# Design review: a minibinder against the Mut7-C RNAse domain-containing protein

The target is the Mut7-C RNAse domain-containing protein from Myxococcota.

Target sequence: MAARFFCDAMLGGLSRWLRAAGYDAAFVHGIDDGVLVRRAGEEARIVLTSDAGIFERNVVKSGTVRAVWVPRATPPVDQLAHVFKELGLAAREARCMACGGELRETPKDDVAHLAPPRSFAAYDRFWTCASCSKLYWRGTHWARIVGSLEAVGL

Starting binder sequence: MSEEEREEEEEEEAEKEEERDMLLDEIKWLIEDIYNELYSVKKHSGGIDPKVIIIILSKIIQIIRKLIKIIELLQ

Predicted structure:
Amino acid sequence: MAARFFCDAMLGGLSRWLRAAGYDAAFVHGIDDGVLVRRAGEEARIVLTSDAGIFERNVVKSGTVRAVWVPRATPPVDQLAHVFKELGLAAREARCMACGGELRETPKDDVAHLAPPRSFAAYDRFWTCASCSKLYWRGTHWARIVGSLEAVGL
Amino acid sequence: MSEEEREEEEEEEAEKEEERDMLLDEIKWLIEDIYNELYSVKKHSGGIDPKVIIIILSKIIQIIRKLIKIIELLQ
């Protein structure tokens, strides 16, 4: 069973890259630290944080909620590499970068209303997020995402 | 215009469209990052760390450059 994450309010970039690398990573703008830790416990998520104060909380000290330190002053892709190394993770099939939902291949005719017209004409295979309906295809943007993961060893 | 020239023009326009879409997503992500940095400033009452100001300004400059590129791709 793959690890699931909750990124603290300063780690929005990391949450997007975790999703690109195939992991369920929650992120909530401006979330209070107490709410973050409580929800991570309820949802069985590992807390990723640059806030040392989270490690002083009783449920984190006891091990009931696991937290992993993430350096704040590094680019999100390097933060991803750090988390992968720390937890021994392997890359998986990508998830929606916007919300973390599962991507499902969707018939081209069903996405005509979502796809940019020229990309629709140029590509045959499309995926949509099961949760937020964001559209994906394996074009130039996708290639850049994959290249960035490869550049950090993923 | 030959069929080959038409296909090349259509392919070029598809690449421009995709690049514009990518730039828009990156801009949206940069805006979110700035918002989170501003939240950090509100959380700390002891004044603004100059490093945070530099980070925010750098992201704003990146947004402006990406907007300019989008406009150029409409050419």
């Amino acid at each position: 069973m793959a690890a699931r994450f909750f990124c603290d309010a300063m780690l929005g970039g990391l949450s997007r890259w975790l999703r690109a690398a195939g992991y369920d990573a929650a992120f909530v703008h401006g979330i209070d630290d107490g709410v973050l830790v409580r929800r991570a416990g309820e949802e069985a998520r590992i807390v990723l944080t640059s806030d040392a104060g989270i490690f002083e909380r009783n449920v984190v000290k006891s091990g009931t909620v696991r937290a992993v330190w993430v350096p704040r002053a590094t680019p999100p892709v390097d933060q991803l590499a750090h988390v992968f190394k720390e937890l021994g993770l392997a890359a998986r099939e990508a998830r929606c970068m916007a919300c973390g939902g599962e991507l499902r291949e969707t018939p081209k005719d069903d996405v005509a209303h979502l796809a940019p017209p020229r990309s629709f004409a140029a590509y045959d295979r499309f995926w949509t997020c099961a949760s937020c309906s964001k559209l994906y295809w394996r074009g130039t943007h996708w290639a850049r995402i994959v290249g960035s993961l490869e550049a950090v060893g993923l | 215009m030959s069929e080959e020239e038409r296909e090349e023009e259509e392919e070029e326009e598809a690449e421009k469209e995709e690049e514009r879409d990518m730039l828009l997503d990156e801009i949206k992500w940069l805006i979110e990052d700035i918002y989170n940095e501003l939240y950090s400033v509100k959380k700390h009452s002891g004044g603004i760390d100059p490093k945070v100001i530099i980070i925010i300004l750098s992201k704003i400059i990146q947004i402006i450059r990406k907007l300019i590129k989008i406009i150029e791709l409409l050419q």

All structures and binding effects described here are computed predictions, which only experiments could confirm.

## 1. Glu13Met

The first candidate changed Glu13, near the start of the binder's long first helix, where it lay against the target's Arg118. The replacement was predicted to be neutral, so the starting design remained the best so far. Met13 rested on the same arginine. Contact with Arg118 probably matters more here than a negative charge.

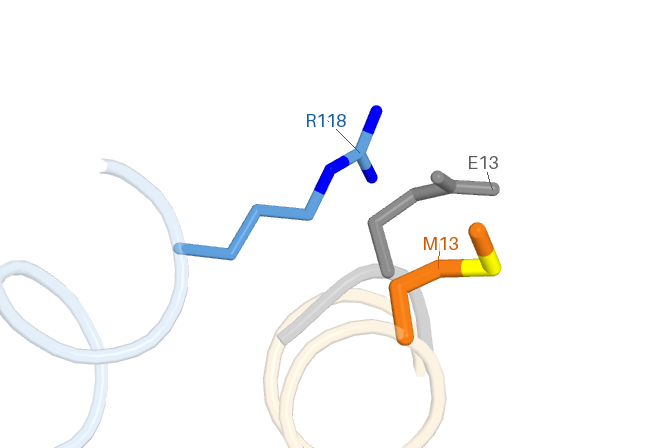
Glu13Met beside the target's Arg118, with the old side chain in gray, the new one in orange and the target residue in blue. Throughout, dashed lines are the polar contacts of just the one model drawn; some don't hold up in repeat predictions, and the text doesn't count them.

## 2. Ser40Gly

Ser40 sat near the end of the first helix and only grazed the target's Met10. Replacing it with glycine was predicted to be beneficial, and the change was carried forward. Gly40 itself made just light contact with the target's Met10 and Arg72. Nearby, however, binder residues Asn36, Tyr39 and Ile55 gained contacts with the target's Phe27, Ala9 and Ala73. Glycine's small size may have allowed a closer fit, although a salt bridge from binder Asp25 to the target's Lys134 was lost.

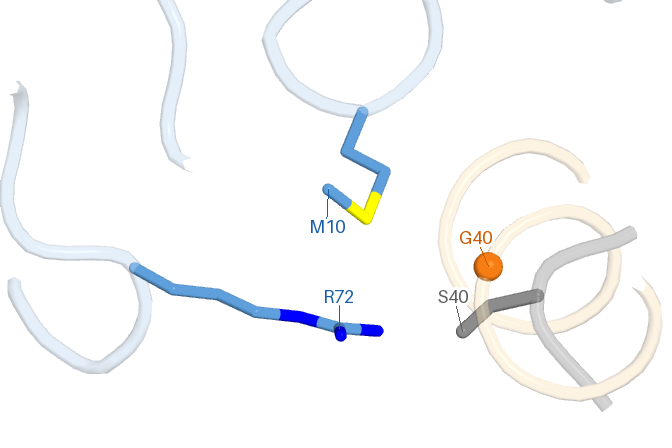
Ser40Gly near the target's Met10 and Arg72.

## 3. Tyr39Trp

One helical turn before the previous site's end of the helix, Tyr39 packed against the target's Ala9 and Gly30. This candidate enlarged it to tryptophan. The effect was predicted to be harmless but no improvement, and the best design so far kept Tyr39. Trp39 covered the same two residues, which suggests that either large aromatic ring can fill this spot.

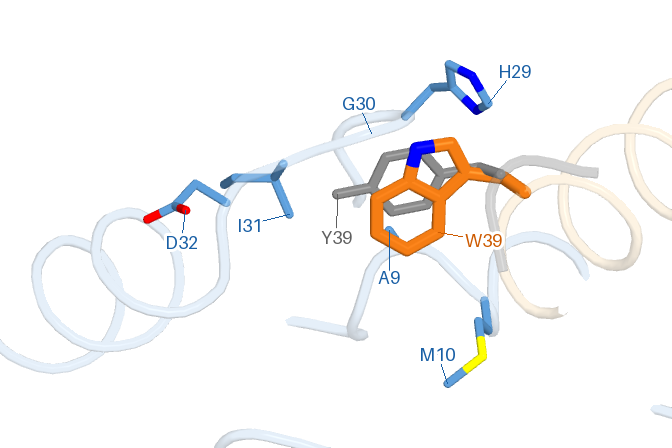
Tyr39Trp among target residues including Ala9, Met10 and Gly30.

## 4. Glu18Leu

Glu18, in the first half of the first helix, hydrogen-bonded to the target's Tyr123, Trp137 and Thr140, including the backbone of Thr140. Leucine took its place. The replacement was predicted to be harmful and was dropped. The model gave no reliable placement for Leu18, so its contacts cannot be read. A likely reason is that leucine's side chain cannot form the hydrogen bonds that glutamate made.

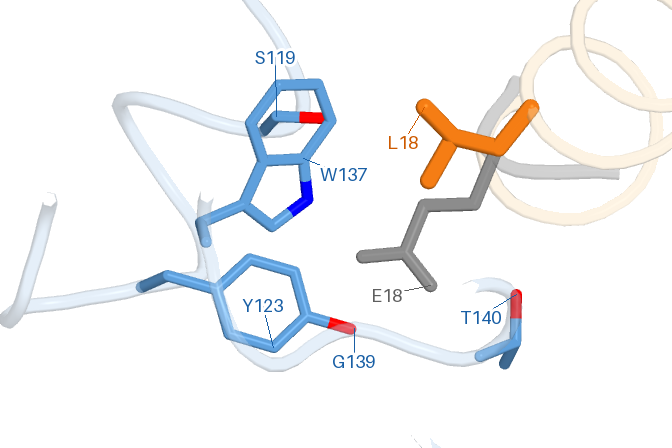
Glu18Leu near the target's Tyr123, Trp137 and Thr140.

## 5. Lys59Tyr

Lys59, on the binder's second helix, had no steady contact with the target. Its replacement by tyrosine was predicted to be helpful, and Tyr59 joined the best design so far. The new ring lightly touched the target's Thr74, Pro75 and Pro76, while binder Ile55 also reached Thr74 and Pro75. An aromatic ring probably suits this proline-containing loop better than a lysine did, though some contacts of binder Glu17 and Glu18 were lost.

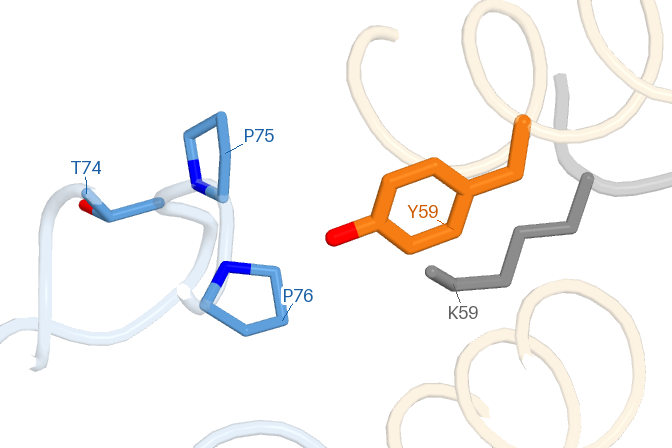
Lys59Tyr beside the target's Thr74, Pro75 and Pro76.

## 6. Glu26Asn and Glu37Met

This candidate altered two acidic residues on the first helix. Glu26 formed a salt bridge with the target's Arg144, and Glu37 formed one with the target's Arg72. Together, the replacements were predicted to be strongly deleterious, and neither was kept. Asn26 made no steady contact, and Met37 only brushed the target's Met10. Losing both charge pairs is a plausible cause, but the pair of edits cannot show which loss mattered more.

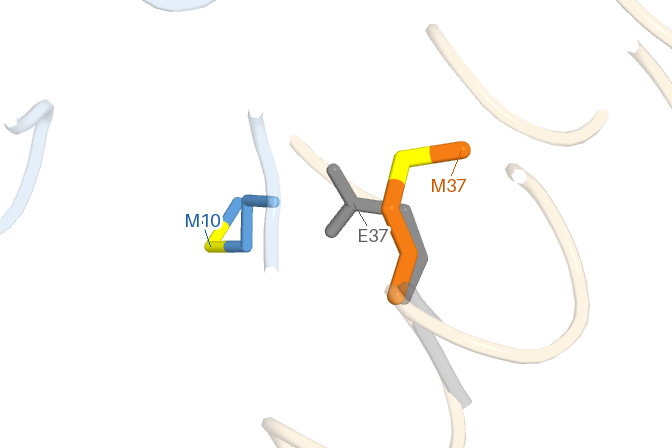
Glu37Met near the target's Met10, with the old binder laid onto the new pose.

## 7. Glu17Arg

Glu17 packed on the target's Arg118 and hydrogen-bonded to that residue's backbone. Arginine was tried instead. The swap was predicted to be harmful, leaving the best design so far unchanged. Arg17 held no steady contact, and neighboring binder residues Glu18 and Asp25 lost some of theirs. Repulsion between two positive side chains, Arg17 and the target's Arg118, probably contributed.

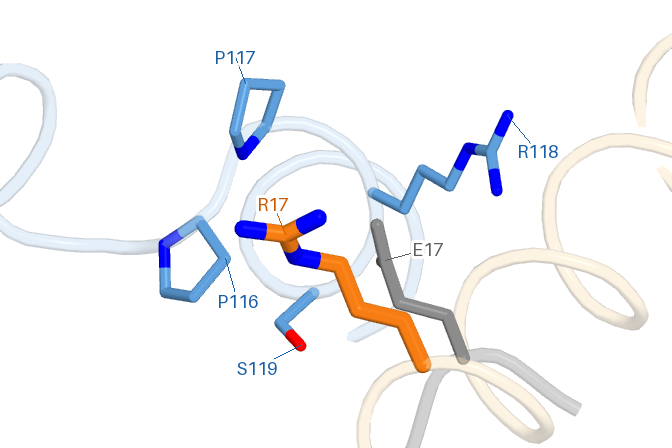
Glu17Arg near the target's Pro116, Pro117, Arg118 and Ser119.

## 8. Asn36Tyr

Late in the first helix, Asn36 packed on the target's Met10. The next candidate put tyrosine there. This replacement was predicted to be beneficial and was carried forward. Tyr36 still packed on Met10 and added the target's Gly12, Gly13 and Phe27. The larger aromatic side chain probably covers more of this surface than asparagine could.

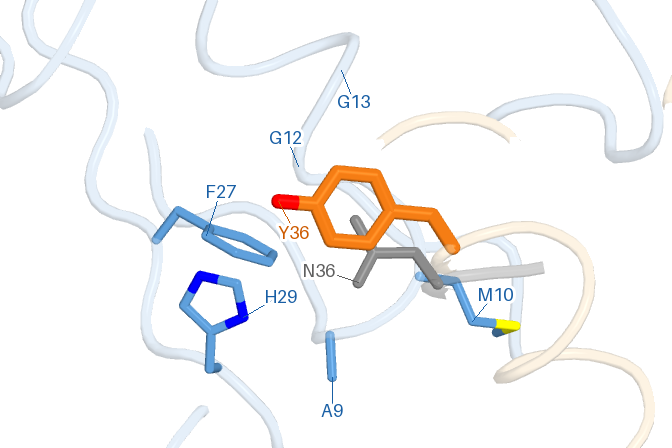
Asn36Tyr among target residues including Met10, Gly12, Gly13 and Phe27.

## 9. Ala14Ile, Asp21Phe, Tyr36Thr and Tyr59Lys

Four replacements were made at once. Ala14 had grazed the target's Arg118, and Asp21 had touched nothing steadily. Tyr36 had covered Met10, Gly12, Gly13 and Phe27 of the target, while Tyr59 had lightly touched Thr74, Pro75 and Pro76. The set was predicted to be highly deleterious and was discarded. The binder's pose shifted. Ile14 packed on the target's Ala122 and Phe21 on its Pro116 and Trp137, but Thr36 kept only Met10 and Lys59 had no steady contact. Lost aromatic surface at positions 36 and 59 may have contributed, though the edits cannot be judged separately.

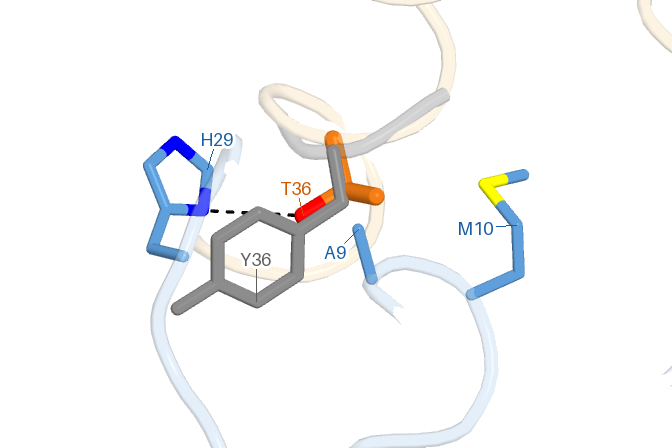
Tyr36Thr near the target's Ala9, Met10 and His29, with the old binder laid onto the new pose.

## 10. Asp21Tyr and Met22Ala

These neighbors lie in the middle of the first helix. Asp21 had no steady contact, whereas Met22 packed on the target's Thr140, His141 and Arg144. The combination was predicted to be helpful and became part of the best design so far. Tyr21 packed on the target's Pro116, Trp137 and His141, while the smaller Ala22 kept only His141. The new aromatic contacts may outweigh what the methionine gave up, but neither edit was tested alone.

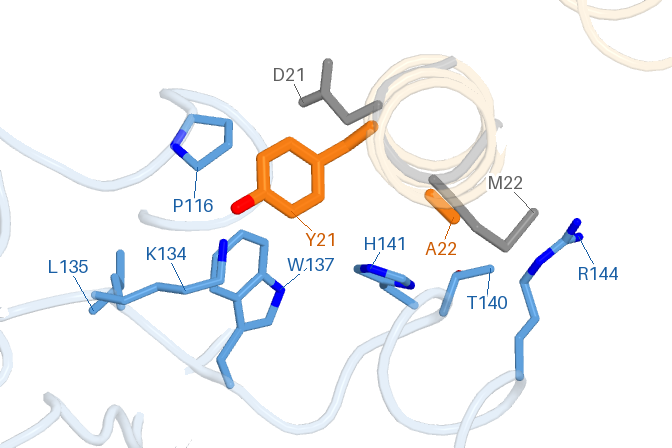
Asp21Tyr and Met22Ala among target residues including Pro116, Trp137, Thr140, His141 and Arg144.

## 11. Glu18Asp, Asp25Glu, Lys51Glu and Ile54Asn

Two of these sites are on the first helix: Glu18 bonded to the target's Tyr123 and Thr140, and Asp25 packed on its His141. On the second helix, Lys51 grazed the target's Ala73, and Ile54 had no steady contact. As a group, the replacements were predicted to be beneficial, and all four were carried forward. Asp18 kept its polar contacts, and Glu25 added a salt bridge with the target's Lys134. Glu51 and Asn54 changed little directly. The new charge pair may have helped, but the gain cannot be assigned to one edit.

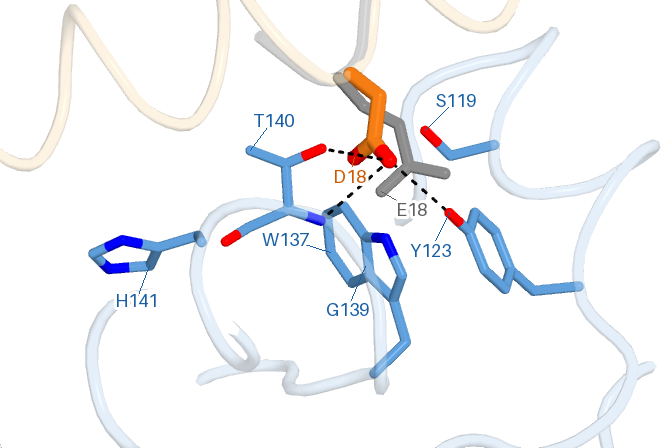
Glu18Asp near the target's Tyr123, Gly139, Thr140 and His141.

## 12. Asp18Glu

Here position 18 alone was returned to glutamate. Asp18 had hydrogen-bonded to the target's Tyr123 and Thr140. The reversal was predicted to be neutral, so the best design so far retained aspartate. Glu18 bonded to the target's Ser119, Trp137 and Thr140 and packed on Tyr123. Either acidic side chain seems able to satisfy this polar patch.

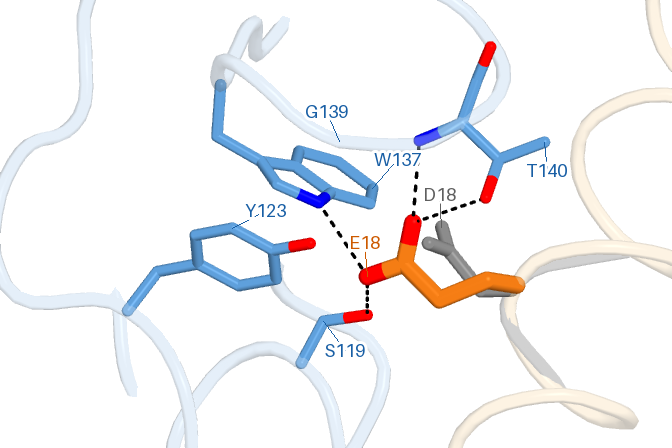
Asp18Glu near the target's Ser119, Tyr123, Trp137 and Thr140.

## 13. Asp18Val, Tyr21Val, Tyr39Phe and Val41Glu

All four positions are on the first helix. Asp18 bonded to the target's Tyr123 and Thr140, Tyr21 packed on Pro116, Trp137 and His141, Tyr39 lay on Ala9 and Gly30, and Val41 grazed Arg72. The combined change was predicted to be severely harmful and was rejected. None of the new side chains could be placed reliably. Loss of Asp18's polar groups and Tyr21's ring may both have contributed, but the individual effects remain unknown.

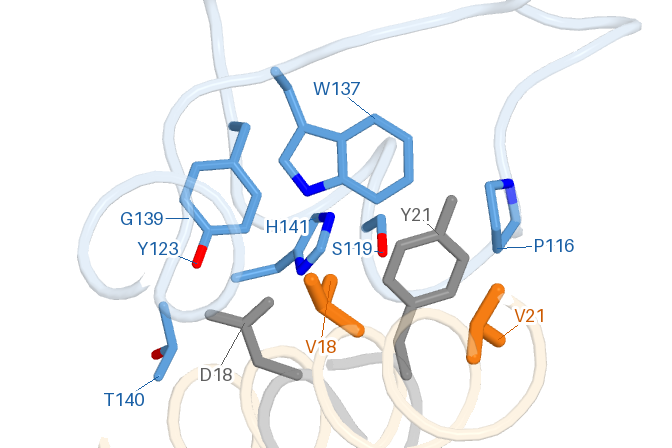
Asp18Val and Tyr21Val among target residues including Pro116, Tyr123, Trp137, Thr140 and His141.

## 14. Glu13Tyr

Position 13 was revisited, with Glu13 still packed on the target's Arg118. Tyrosine was predicted to be harmless, with no gain to carry forward. Tyr13 packed on the same arginine, so this site probably accepts quite different side chains.

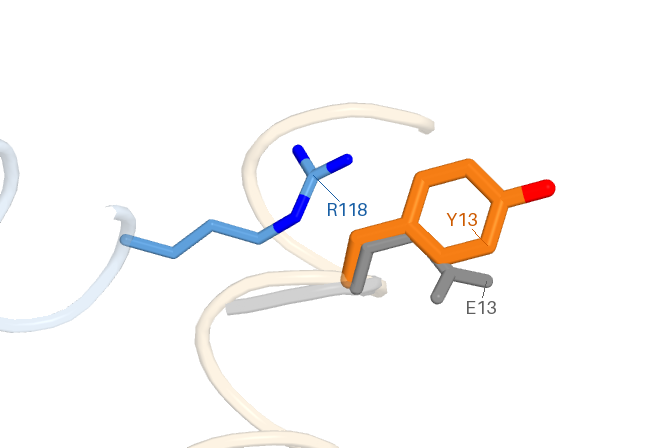
Glu13Tyr beside the target's Arg118.

## 15. Ala22Thr

Ala22 packed on the target's Thr140 and His141. Its replacement by threonine was predicted to be neutral, and alanine stayed. Thr22 also reached the target's Arg144 and hydrogen-bonded to the backbone of His141, while binder Asp18 lost its packing on Tyr123. That loss may have offset the added contacts.

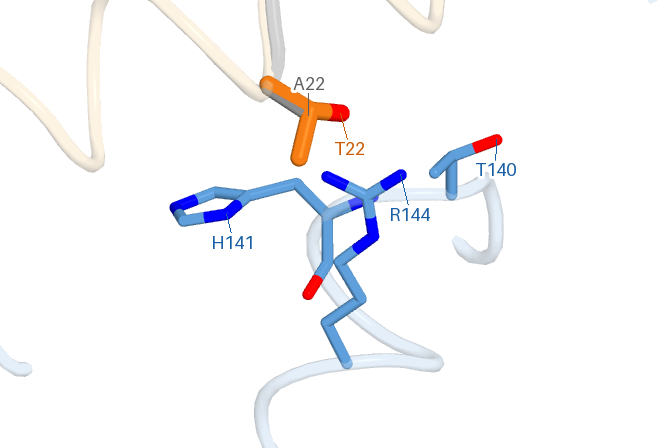
Ala22Thr near the target's Thr140, His141 and Arg144.

## 16. Glu25Trp and Trp29Tyr

Glu25 paired with the target's Lys134 and packed on His141. One turn further along the helix, Trp29 covered the target's Arg16, Trp17, Met97, His141 and Ile145. Changing both was predicted to be neutral overall, so neither replacement was adopted. Trp25 packed on Lys134 and His141, whereas Tyr29 kept only Arg16 and Met97. Packing by Trp25 may have compensated for the lost charge pair, but opposing effects of the two edits cannot be excluded.

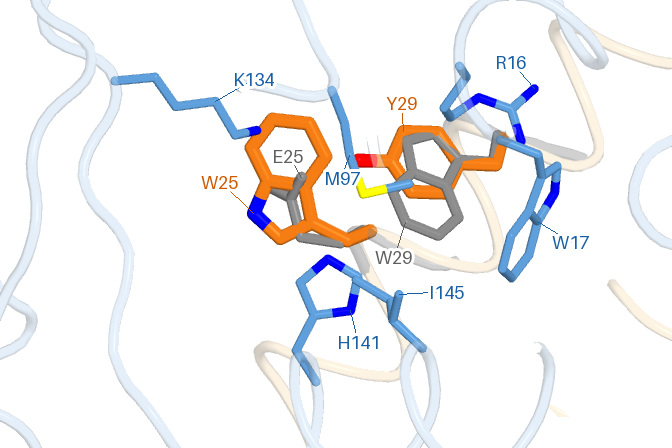
Glu25Trp and Trp29Tyr among target residues including Arg16, Trp17, Met97, Lys134 and His141.

## The final design

The best design overall was the candidate from trial 11, with a large predicted improvement over the start. It combined Glu18Asp, Asp21Tyr, Met22Ala, Asp25Glu, Asn36Tyr, Ser40Gly, Lys51Glu, Ile54Asn and Lys59Tyr.

Final binder sequence: MSEEEREEEEEEEAEKEDERYALLEEIKWLIEDIYYELYGVKKHSGGIDPEVINIILSYIIQIIRKLIKIIELLQ

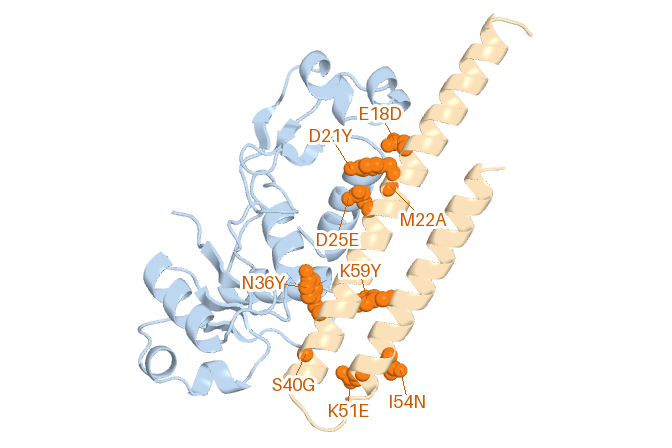
The whole final complex, with the target in pale blue, the binder in pale orange and the side chains that differ from the start shown as orange spheres.

## What this target wants from a binder

The predictions favor a long helix that pairs acidic side chains with the target's basic ones and places aromatic rings between them. Glu17 should stay acidic beside the target's Arg118, since arginine was unfavorable. Position 18 favors aspartate or glutamate near Tyr123 and Thr140; leucine was unfavorable there. Glu26 and Glu37 are best kept as partners for the target's Arg144 and Arg72, though they were only tested together.

Tyrosine is favored at position 36, over the target's Met10, Gly12, Gly13 and Phe27, and at position 59, beside its proline-containing loop. Position 39 accepts tyrosine or tryptophan. Tyr21 looks useful against Pro116 and Trp137, but its gain came with Met22Ala. Glycine is favored at position 40.

Some sites are forgiving: position 13 accepts glutamate, methionine or tyrosine, and position 22 accepts alanine or threonine. The roles of residues 25, 29, 51 and 54 remain unresolved because their edits were always combined with others. The main things to avoid are a positive charge facing Arg118, a greasy side chain at position 18, and giving up several anchoring contacts at once.